A surface that mixes exposed aromatic rings with long, positively charged side chains asks two things of a binder: nonpolar cover for the rings and carbon chains, and polar partners for the charged tips. The target here, a CSD (cold-shock domain) containing protein, presents such a surface to an antibody Fv. All structures and effects described are computed, and none has been confirmed by experiment.

Target sequence: MMEGTVKWFNIKKGYGFITGDDGEDYFVHYTAIKDQAFVHDNDRVSFDTAQTERGKQAQNVVPLGD

Starting antibody: VH: EVQLQQSGPELVKPGASVKMSCKASGYTVTWLSTHWNKQSHGKSLEWIGYILTNNGKAGYNHKFKGKATLTVDKSSSTAYMDVRTLTSEDSAVYYCGRVDEFGETYWGQGTTLTVSS VL: DVLMTQTPLSLPVSLGDQASISCRSSQTLSSSESEQLIEWYLQKPGQSPKLLIYKLSERASGVPDRFSGSGSGTDFTLKISRVEAEDLGVYYCFQDGNDQSTFGGGTKLEIK

Co-folded model of the target and the binder:
Amino acid sequence: MMEGTVKWFNIKKGYGFITGDDGEDYFVHYTAIKDQAFVHDNDRVSFDTAQTERGKQAQNVVPLGD
Amino acid sequence: EVQLQQSGPELVKPGASVKMSCKASGYTVTWLSTHWNKQSHGKSLEWIGYILTNNGKAGYNHKFKGKATLTVDKSSSTAYMDVRTLTSEDSAVYYCGRVDEFGETYWGQGTTLTVSS
Amino acid sequence: DVLMTQTPLSLPVSLGDQASISCRSSQTLSSSESEQLIEWYLQKPGQSPKLLIYKLSERASGVPDRFSGSGSGTDFTLKISRVEAEDLGVYYCFQDGNDQSTFGGGTKLEIK
């Protein structure tokens, strides 16, 4: 489990990218976010990493509210 | 594969309202937005707004607030656009589009609206 | 709101030419905004618009590699390395912002 910051998230498209604390970018689809909640630019999140044919992805994304 | 079917052409009088539809088929439940666009006189495209299938939240181009209303019927996978108080300036082809799970947008065939006295 | 100004309005070419279509935003976009917001569409005669490029430079499924998108700041470009007859039509750039989205005015790619 890694922490990171939402780089951007496009609500109309339902996807975005998270910059992990490792400095790498991870694709996030809204269905990978807890309760299918939307996130916003610069939100802090925790997530699991995955490598797919389309690149690095974030899974089990949980907003770190406070 | 996403396939979008839009309702047929409309010929209406000024002052009336019209409600057009955009139905997805071959579509799984994973939701995405439905976007609406206008193309007047075979000219440039204008973005009207979007609606989220999941919760029905809509966002509008400022130019179309109060003119267009977007709704969705999740059970039939159909999005609707109601255009009110029609004038000749509303004559256009109206397109719907949907974003797939990879972020690509697919368009319907368009609905031609002709407002004529 | 971010406005998108396309040039040229009409681009006459011979088949096999390289073509370049420019789109300029009214506001400077950061690299993050550019890779989120910039798309290109082709509308062939009598057809609905179809996505060519999204996320600034990524080709949509089925789009040939002769199409490429690039740009930064206010200046964005679609290039076609060798124009084919199936490429003729009107090209639109599109800025897909979280609040307001805008199309460019269109560029008609046509035979000389």
């Amino acid at each position: 489990m890694m922490e990171g910051t939402v780089k951007w998230f496009n609500i109309k498209k339902g996807y975005g990218f998270i910059t992990g604390d490792d400095g790498e970018d991870y694709f996030v689809h809204y269905t990978a976010i807890k309760d299918q909640a939307f996130v916003h630019d610069n939100d802090r999140v925790s997530f699991d990493t995955a490598q797919t044919e389309r690149g690095k992805q974030a899974q089990n994304v949980v907003p770190l509210g406070d | 594969e996403v396939q979008l079917q839009q309702s047929g052409p409309e010929l209406v009088k000024p002052g009336a309202s019209v409600k057009m539809s955009c139905k997805a088929s071959g579509y799984t439940v994973t939701w995405l937005s439905t976007h609406w666009n206008k193309q007047s006189h075979g000219k440039s495209l204008e973005w009207i707004g979007y609606i989220l299938t999941n919760n029905g939240k809509a966002g509008y181009n400022h130019k179309f607030k109060g003119k267009a209303t977007l709704t969705v019927d999740k059970s039939s996978s159909t999005a609707y656009m109601d255009v009110r108080t029609l004038t000749s300036e509303d004559s256009a082809v109206y397109y719907c589009g949907r974003v797939d799970e990879f972020g690509e947008t697919y368009w319907g065939q368009g609905t031609t609206l002709t407002v004529s006295s | 709101d971010v406005l998108m100004t396309q040039t040229p309005l009409s681009l006459p070419v011979s088949l096999g030419d390289q073509a370049s279509i420019s789109c300029r935003s009214s506001q400077t976009l950061s690299s993050s905004e550019s890779e989120q917001l910039i798309e290109w569409y082709l509308q062939k005669p009598g057809q609905s618009p179809k996505l060519l490029i999204y996320k600034l430079s990524e080709r949509a499924s089925g789009v040939p590699d002769r199409f490429s998108g690039s740009g930064s700041g206010t200046d964005f470009t679609l290039k076609i390395s060798r124009v084919e007859a199936e490429d003729l039509g009107v090209y639109y750039c599109f800025q897909d912002g979280n609040d307001q989205s805008t199309f460019g005015g269109g560029t008609k790619l046509e035979i000389k």

Numbering runs sequentially along each chain, not by an antibody scheme, and antibody residues are labeled heavy or light. The target's strands display Trp8, Tyr15, Phe17, Phe27 and His29, a helix carries Tyr30, and loops supply Lys12, Lys13, Phe38 and Arg54. The starting antibody, which is the initial lead, surrounds the two lysines with side chains from both chains. Each variant is built on the current lead and compared with it.

The first variant is heavy L32M + light Q36L. Heavy Leu32 in CDR-H1 rests against target Tyr30, and light Gln36 in CDR-L1 against target Trp8. The prediction is essentially unchanged, so the lead stays. The methionine makes a backbone hydrogen bond to Tyr30, which needs no particular side chain, and the new leucine simply takes over the Trp8 contact.

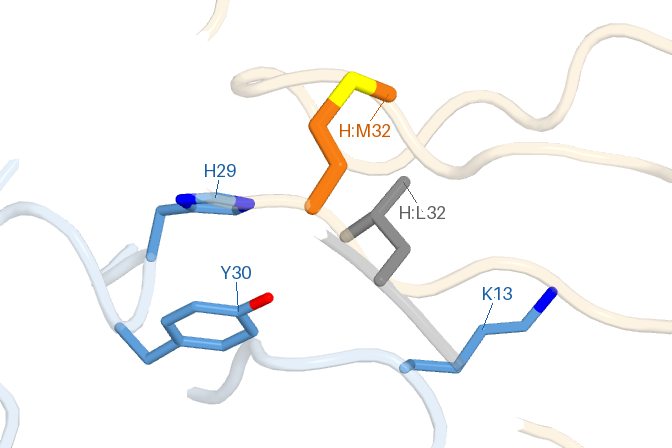
Heavy L32M near target Lys13, His29 and Tyr30, with the old side chain in gray, the new one in orange and target residues in blue. These views use one predicted model apiece and draw its polar contacts as dashes; the text goes by what most predictions agree on, which may be fewer bonds.

Heavy F102Y + light Q36D alters a CDR-H3 ring lying against target Arg54 and, again, the neighbor of Trp8. The calculation rates it level with the lead. Both contacts persist. Light position 36 has now held an amide, a hydrocarbon and an acid, which suggests that its contact is undemanding.

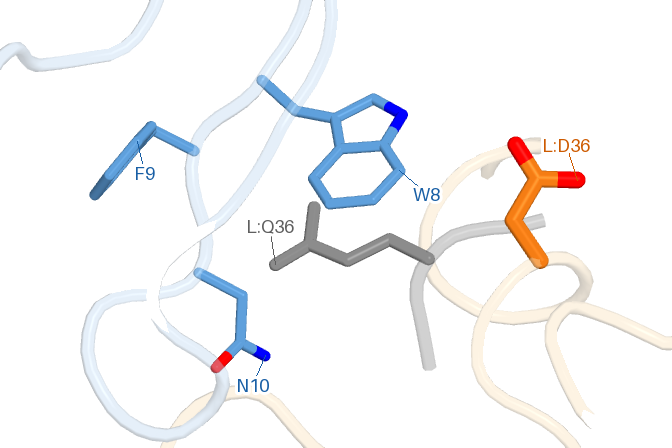
Light Q36D beside target Trp8, Phe9 and Asn10.

Heavy L32V + light S101G shortens the leucine beside Tyr30 and removes a CDR-L3 hydroxyl that hydrogen-bonds to target Lys12. This too is a tie by the score and is not kept. The valine touches target Lys13, Gly14 and Tyr30, while the glycine has no lasting contact. Hydrogen bonds from heavy Thr105 and light Gly97 to the lysines disappear, but the backbone of light Asp96 gains one to Lys12, perhaps compensating.

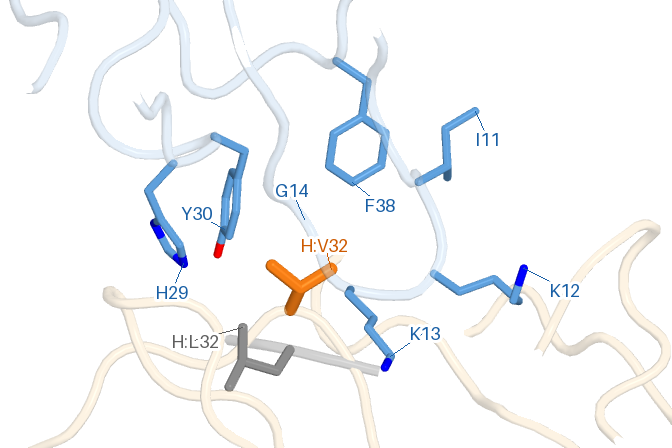
Heavy L32V among target Ile11, Lys12, Lys13, Gly14, His29, Tyr30 and Phe38.

In heavy L52I + heavy G103L, the substitutions fall on a CDR-H2 leucine touching target Phe38 and a CDR-H3 glycine grazing target Tyr15. The variant is a poorer predicted binder and is dropped. The model cannot place it reliably, so contacts offer no explanation. Isoleucine's early branch or the loss of glycine's flexibility could be responsible.

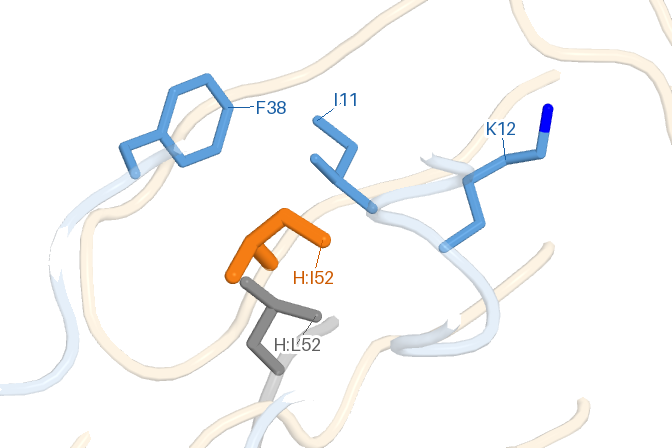
Heavy L52I with target Ile11, Lys12 and Phe38.

Heavy S33Y + light E39A replaces a CDR-H1 serine hydrogen-bonded to the Lys12 backbone and a CDR-L1 glutamate salt-bridged to Lys13. It comes out behind in the prediction, with no dependable binding geometry. Tyrosine may be too large for the serine's place, and alanine cannot balance a lysine's charge.

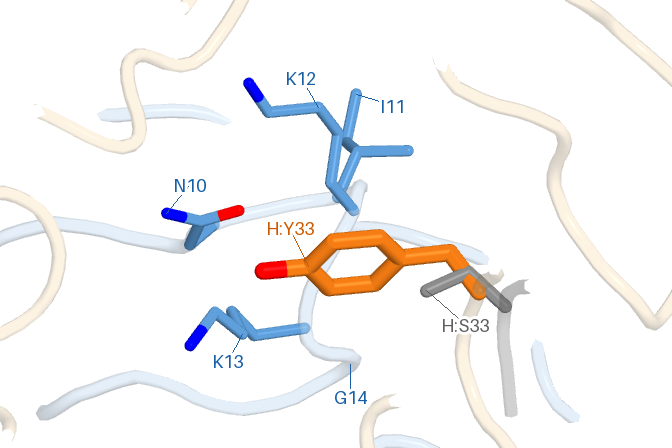
Heavy S33Y laid onto the earlier design's pose, with target Asn10, Ile11, Lys12, Lys13 and Gly14.

Heavy S33L + light E39Y changes the same two partners of the lysine loop. The calculation disfavors this pair as well, and the pose is again uncertain. Both variants give up a small polar side chain and an acid together, so at least one probably matters, though they cannot show which.

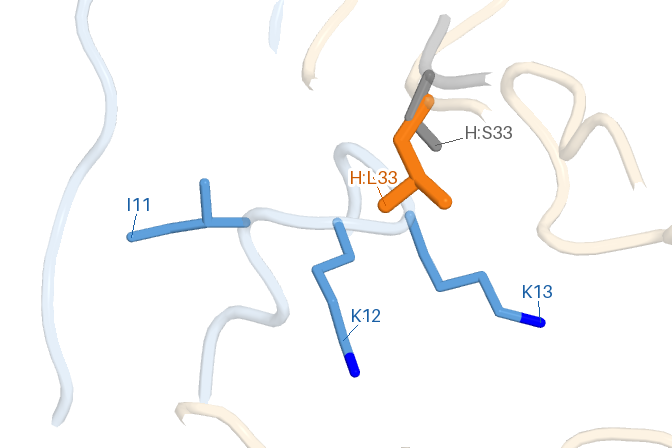
Heavy S33L laid onto the earlier design's pose, with target Ile11, Lys12 and Lys13.

Heavy S33N + heavy G103Y revisits the serine at the Lys12 backbone and the glycine near Tyr15. Predicted binding is about the same, and the lead stands. The pose shifts: the asparagine hydrogen-bonds to the backbones of both lysines, the tyrosine leans on Lys13, and light Lys55 leaves Tyr15. A compact polar residue seems acceptable at heavy 33, at least with light Glu39 intact. Bulk alone is evidently not prohibitive at heavy 103.

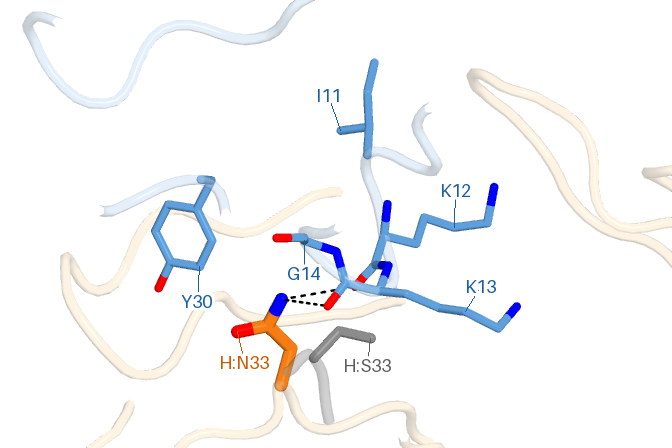
Heavy S33N, with the old binder laid onto the new pose, near target Ile11, Lys12, Lys13, Gly14 and Tyr30.

Next comes heavy L52W + light S32N, changing the leucine on Phe38 and a CDR-L1 serine that skims target Lys7 and Trp8. This variant is a better predicted binder and becomes the current lead. The tryptophan keeps Phe38, adds Gly14 and Tyr30, and hydrogen-bonds to the backbone of target Ile11. Heavy Trp47 and the light Asn98 backbone also engage Lys12. An indole offers both a broad face and an NH donor, well suited to aromatics beside exposed backbone. Since the new asparagine only brushes Lys7, tryptophan is the likelier cause, although it is not tested alone.

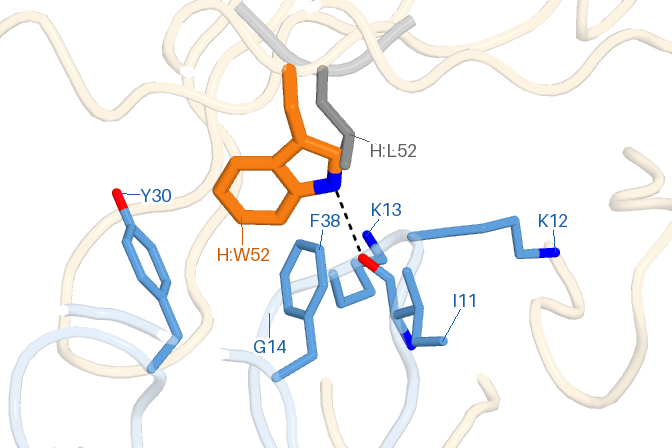
Heavy L52W with target Ile11, Lys12, Lys13, Gly14, Tyr30 and Phe38.

Heavy L32T + light D96Y exchanges a leucine now only grazing Tyr30 and a CDR-L3 aspartate that forms salt bridges with both lysines. The score hardly moves, and neither substitution is retained. The threonine makes no regular contact. The tyrosine gives up the salt bridges but lies against Lys13 and Tyr15, hydrogen-bonds to Tyr15, and makes backbone hydrogen bonds to target Asn10 and Lys12. These contacts may repay the lost charge pairing.

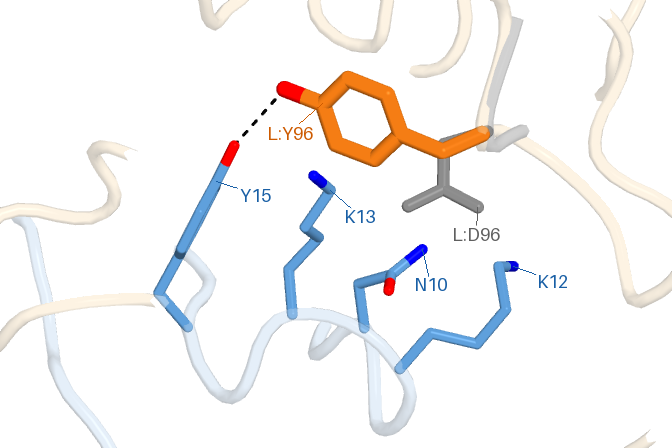
Light D96Y with target Asn10, Lys12, Lys13 and Tyr15.

Heavy T53L + light N98S involves a CDR-H2 threonine with no consistent target contact and a CDR-L3 asparagine whose backbone bonds to Lys12. It comes out ahead in the prediction, and both substitutions are carried forward. The leucine also stays off the target, and the serine keeps the same bond, so their own contacts do not explain the gain. The effect may be indirect: the heavy Val29 backbone now bonds to Tyr30 and heavy Thr30 meets target His29, while heavy Val99 loses Tyr15.

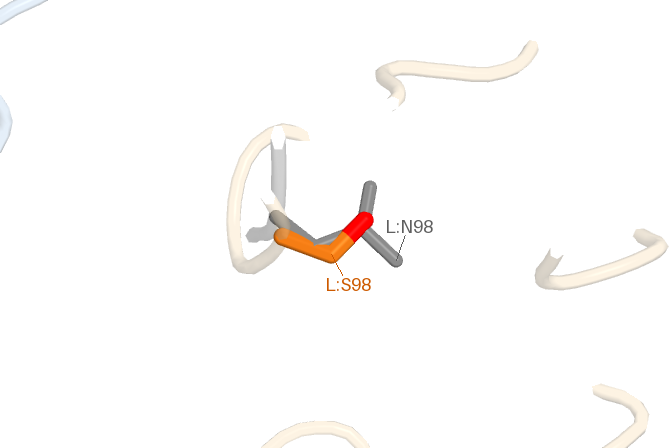
Light N98S, with no target residue close enough to be drawn.

Heavy E101H + heavy T105D changes a CDR-H3 glutamate resting on His29 and a threonine at the fringe of Lys13. The variant is far inferior by the score and is discarded. The histidine lies against target Tyr15 and Phe27 instead of His29, the aspartate finds no steady partner, and several CDR-H1 contacts with His29 and Tyr30 vanish. Moving an acid along this loop may disturb how the heavy chain sits.

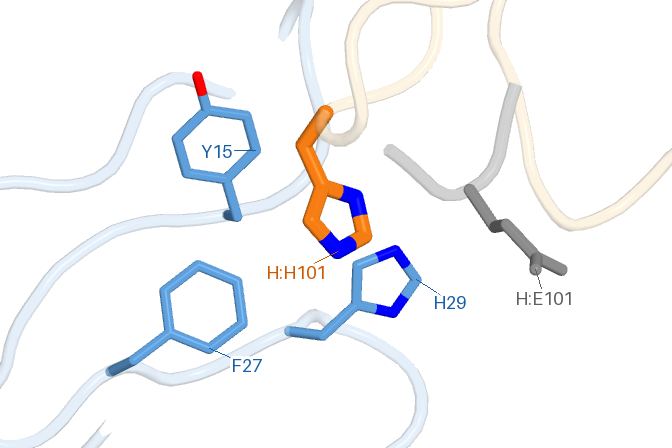
Heavy E101H, with the old binder laid onto the new pose, near target Tyr15, Phe27 and His29.

Heavy W31D + light L56A replaces a CDR-H1 tryptophan in marginal contact with Tyr30 and a CDR-L2 leucine that stays clear of the target. It is expected to be a much weaker binder, so the lead holds. The aspartate makes a backbone hydrogen bond to Tyr30, but heavy Val29, Thr30 and Leu32 lose their contacts, and the alanine adds none. One or both of the larger side chains may help support their loops.

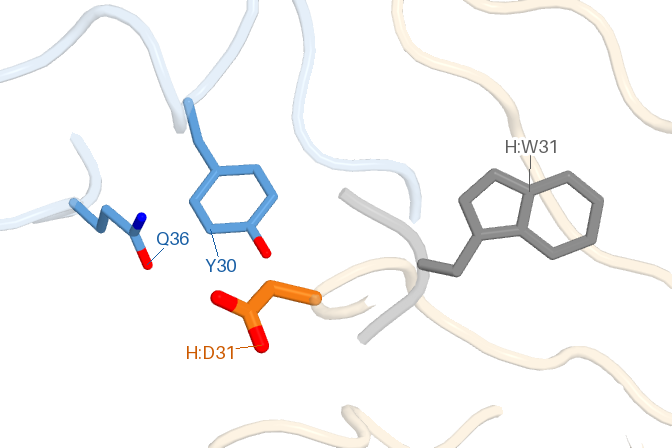
Heavy W31D near target Tyr30 and Gln36.

Heavy V99P + light K55P puts prolines in place of a CDR-H3 valine against Lys13 and a CDR-L2 lysine lying across target Tyr15 and Phe17. The calculation favors this variant, which becomes the current lead. Heavy Pro99 keeps the Lys13 contact, light Pro55 meets Trp8, and heavy Trp52 extends to Lys12, although some heavy-chain contacts with His29, Tyr30 and Phe38 lapse. Proline restricts the backbone and stacks well on aromatic rings, and removing a positive charge near a basic site may also help.

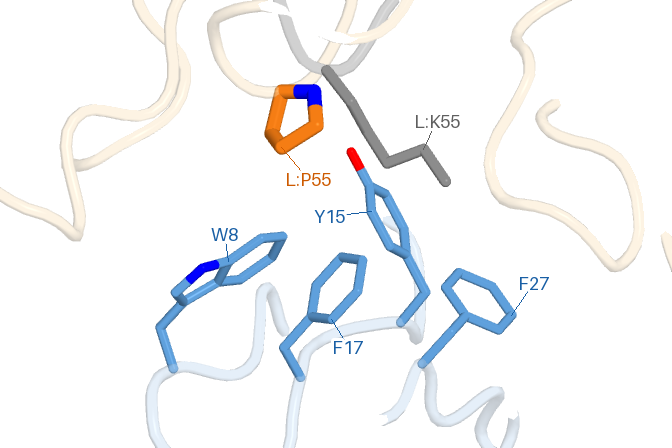
Light K55P with target Trp8, Tyr15, Phe17 and Phe27.

Heavy L32V + light P55K trims the leucine at the edge of Tyr30 and restores lysine in place of the proline on Trp8. It falls far behind in the prediction and is set aside. Yet the lysine touches Trp8, Tyr15 and Phe17, so wider contact need not be better. The valine still just grazes Tyr30. Because heavy L32V appeared earlier in a neutral variant, the loss of light Pro55 is the likelier cause, although the background differs.

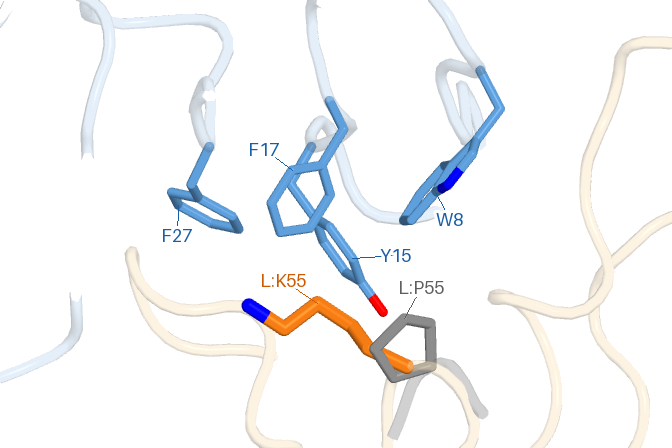
Light P55K with target Trp8, Tyr15, Phe17 and Phe27.

Heavy F102W + heavy G103D enlarges the ring on Arg54 and adds a charge where glycine lightly meets Tyr15 and Phe27. The result is a much poorer predicted binder and is not adopted. The tryptophan spreads over target Phe27, Arg54, Gly55 and Gln57, while the aspartate presses against Tyr15 and Phe27. Shielding a carboxylate from water with aromatic rings is plausibly costly, but the larger ring could also strain the loop.

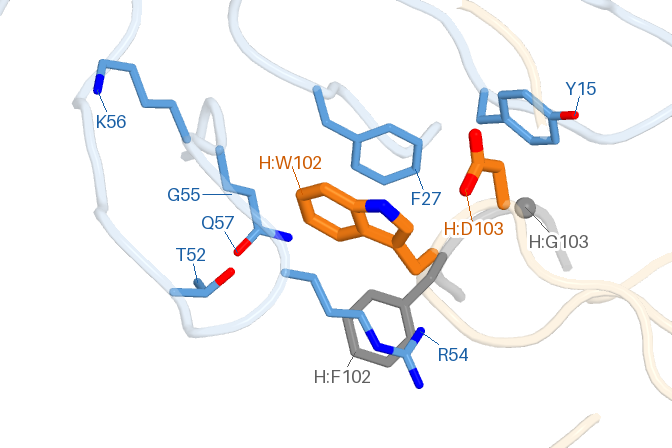
Heavy F102W + heavy G103D with target Tyr15, Phe27, Thr52, Arg54, Gly55, Lys56 and Gln57.

Heavy P99K + light S34M changes the proline against Lys13 and a CDR-L1 serine without a regular target partner. The calculation strongly disfavors it and yields no trustworthy pose. A lysine beside target Lys13 would be expected to repel it, though a contribution from the methionine cannot be excluded.

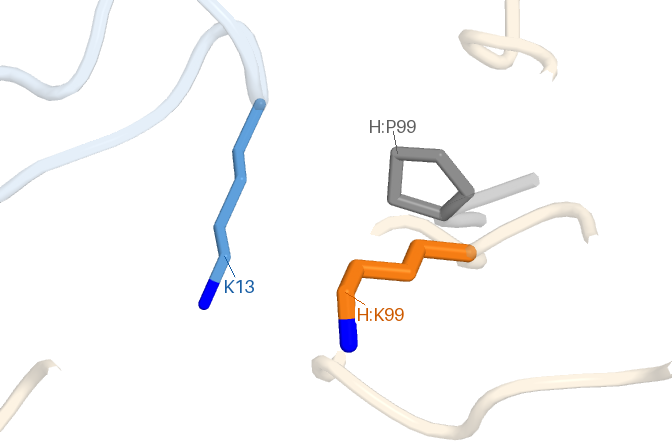
Heavy P99K beside target Lys13.

The best design overall is therefore the lead carrying heavy L52W + T53L + V99P and light S32N + K55P + N98S. It is a far better predicted binder than the starting antibody, and its interface is modelled with confidence.

Final antibody: VH: EVQLQQSGPELVKPGASVKMSCKASGYTVTWLSTHWNKQSHGKSLEWIGYIWLNNGKAGYNHKFKGKATLTVDKSSSTAYMDVRTLTSEDSAVYYCGRPDEFGETYWGQGTTLTVSS VL: DVLMTQTPLSLPVSLGDQASISCRSSQTLSSNESEQLIEWYLQKPGQSPKLLIYPLSERASGVPDRFSGSGSGTDFTLKISRVEAEDLGVYYCFQDGSDQSTFGGGTKLEIK

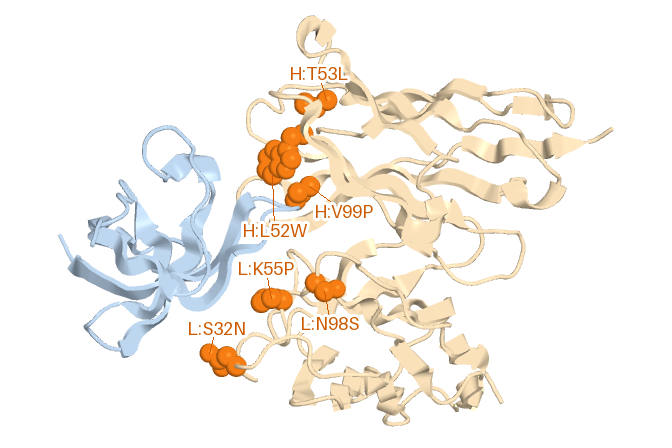
The whole final complex, with the target in pale blue, the binder in pale orange and side chains that differ from the start as orange spheres.

The predictions favor a binder that encloses target Lys12 and Lys13. Heavy Ser33 and His35 hydrogen-bond to the Lys12 backbone, heavy Trp47 and Tyr50 cover that residue, and light Glu39 and Asp96 supply countercharges, though tyrosine appears tolerable at light 96. Heavy 33 seems to need a compact polar residue, and heavy 99 a small uncharged one such as proline. Beside this loop, the calculations prefer tryptophan at heavy 52, spanning target Tyr30 and Phe38 while bonding to the Ile11 backbone. Target Trp8 is met by nonpolar light Pro55 and Leu37, His29 by heavy Glu101, and Arg54 by the ring of heavy Phe102, the charge of heavy Glu104 and the hydroxyl of light Ser61. Heavy 32 and light 36 look permissive.

The changes to avoid are inferred from paired substitutions: lysine at heavy 99 or light 55, an acid pressed against target Tyr15 and Phe27, bulk at heavy 33 combined with loss of light Glu39, and shifting the acid from heavy 101 to 105. The predictions also caution against stripping down large loop residues such as heavy Trp31 and light Leu56 merely because they make little contact with the target.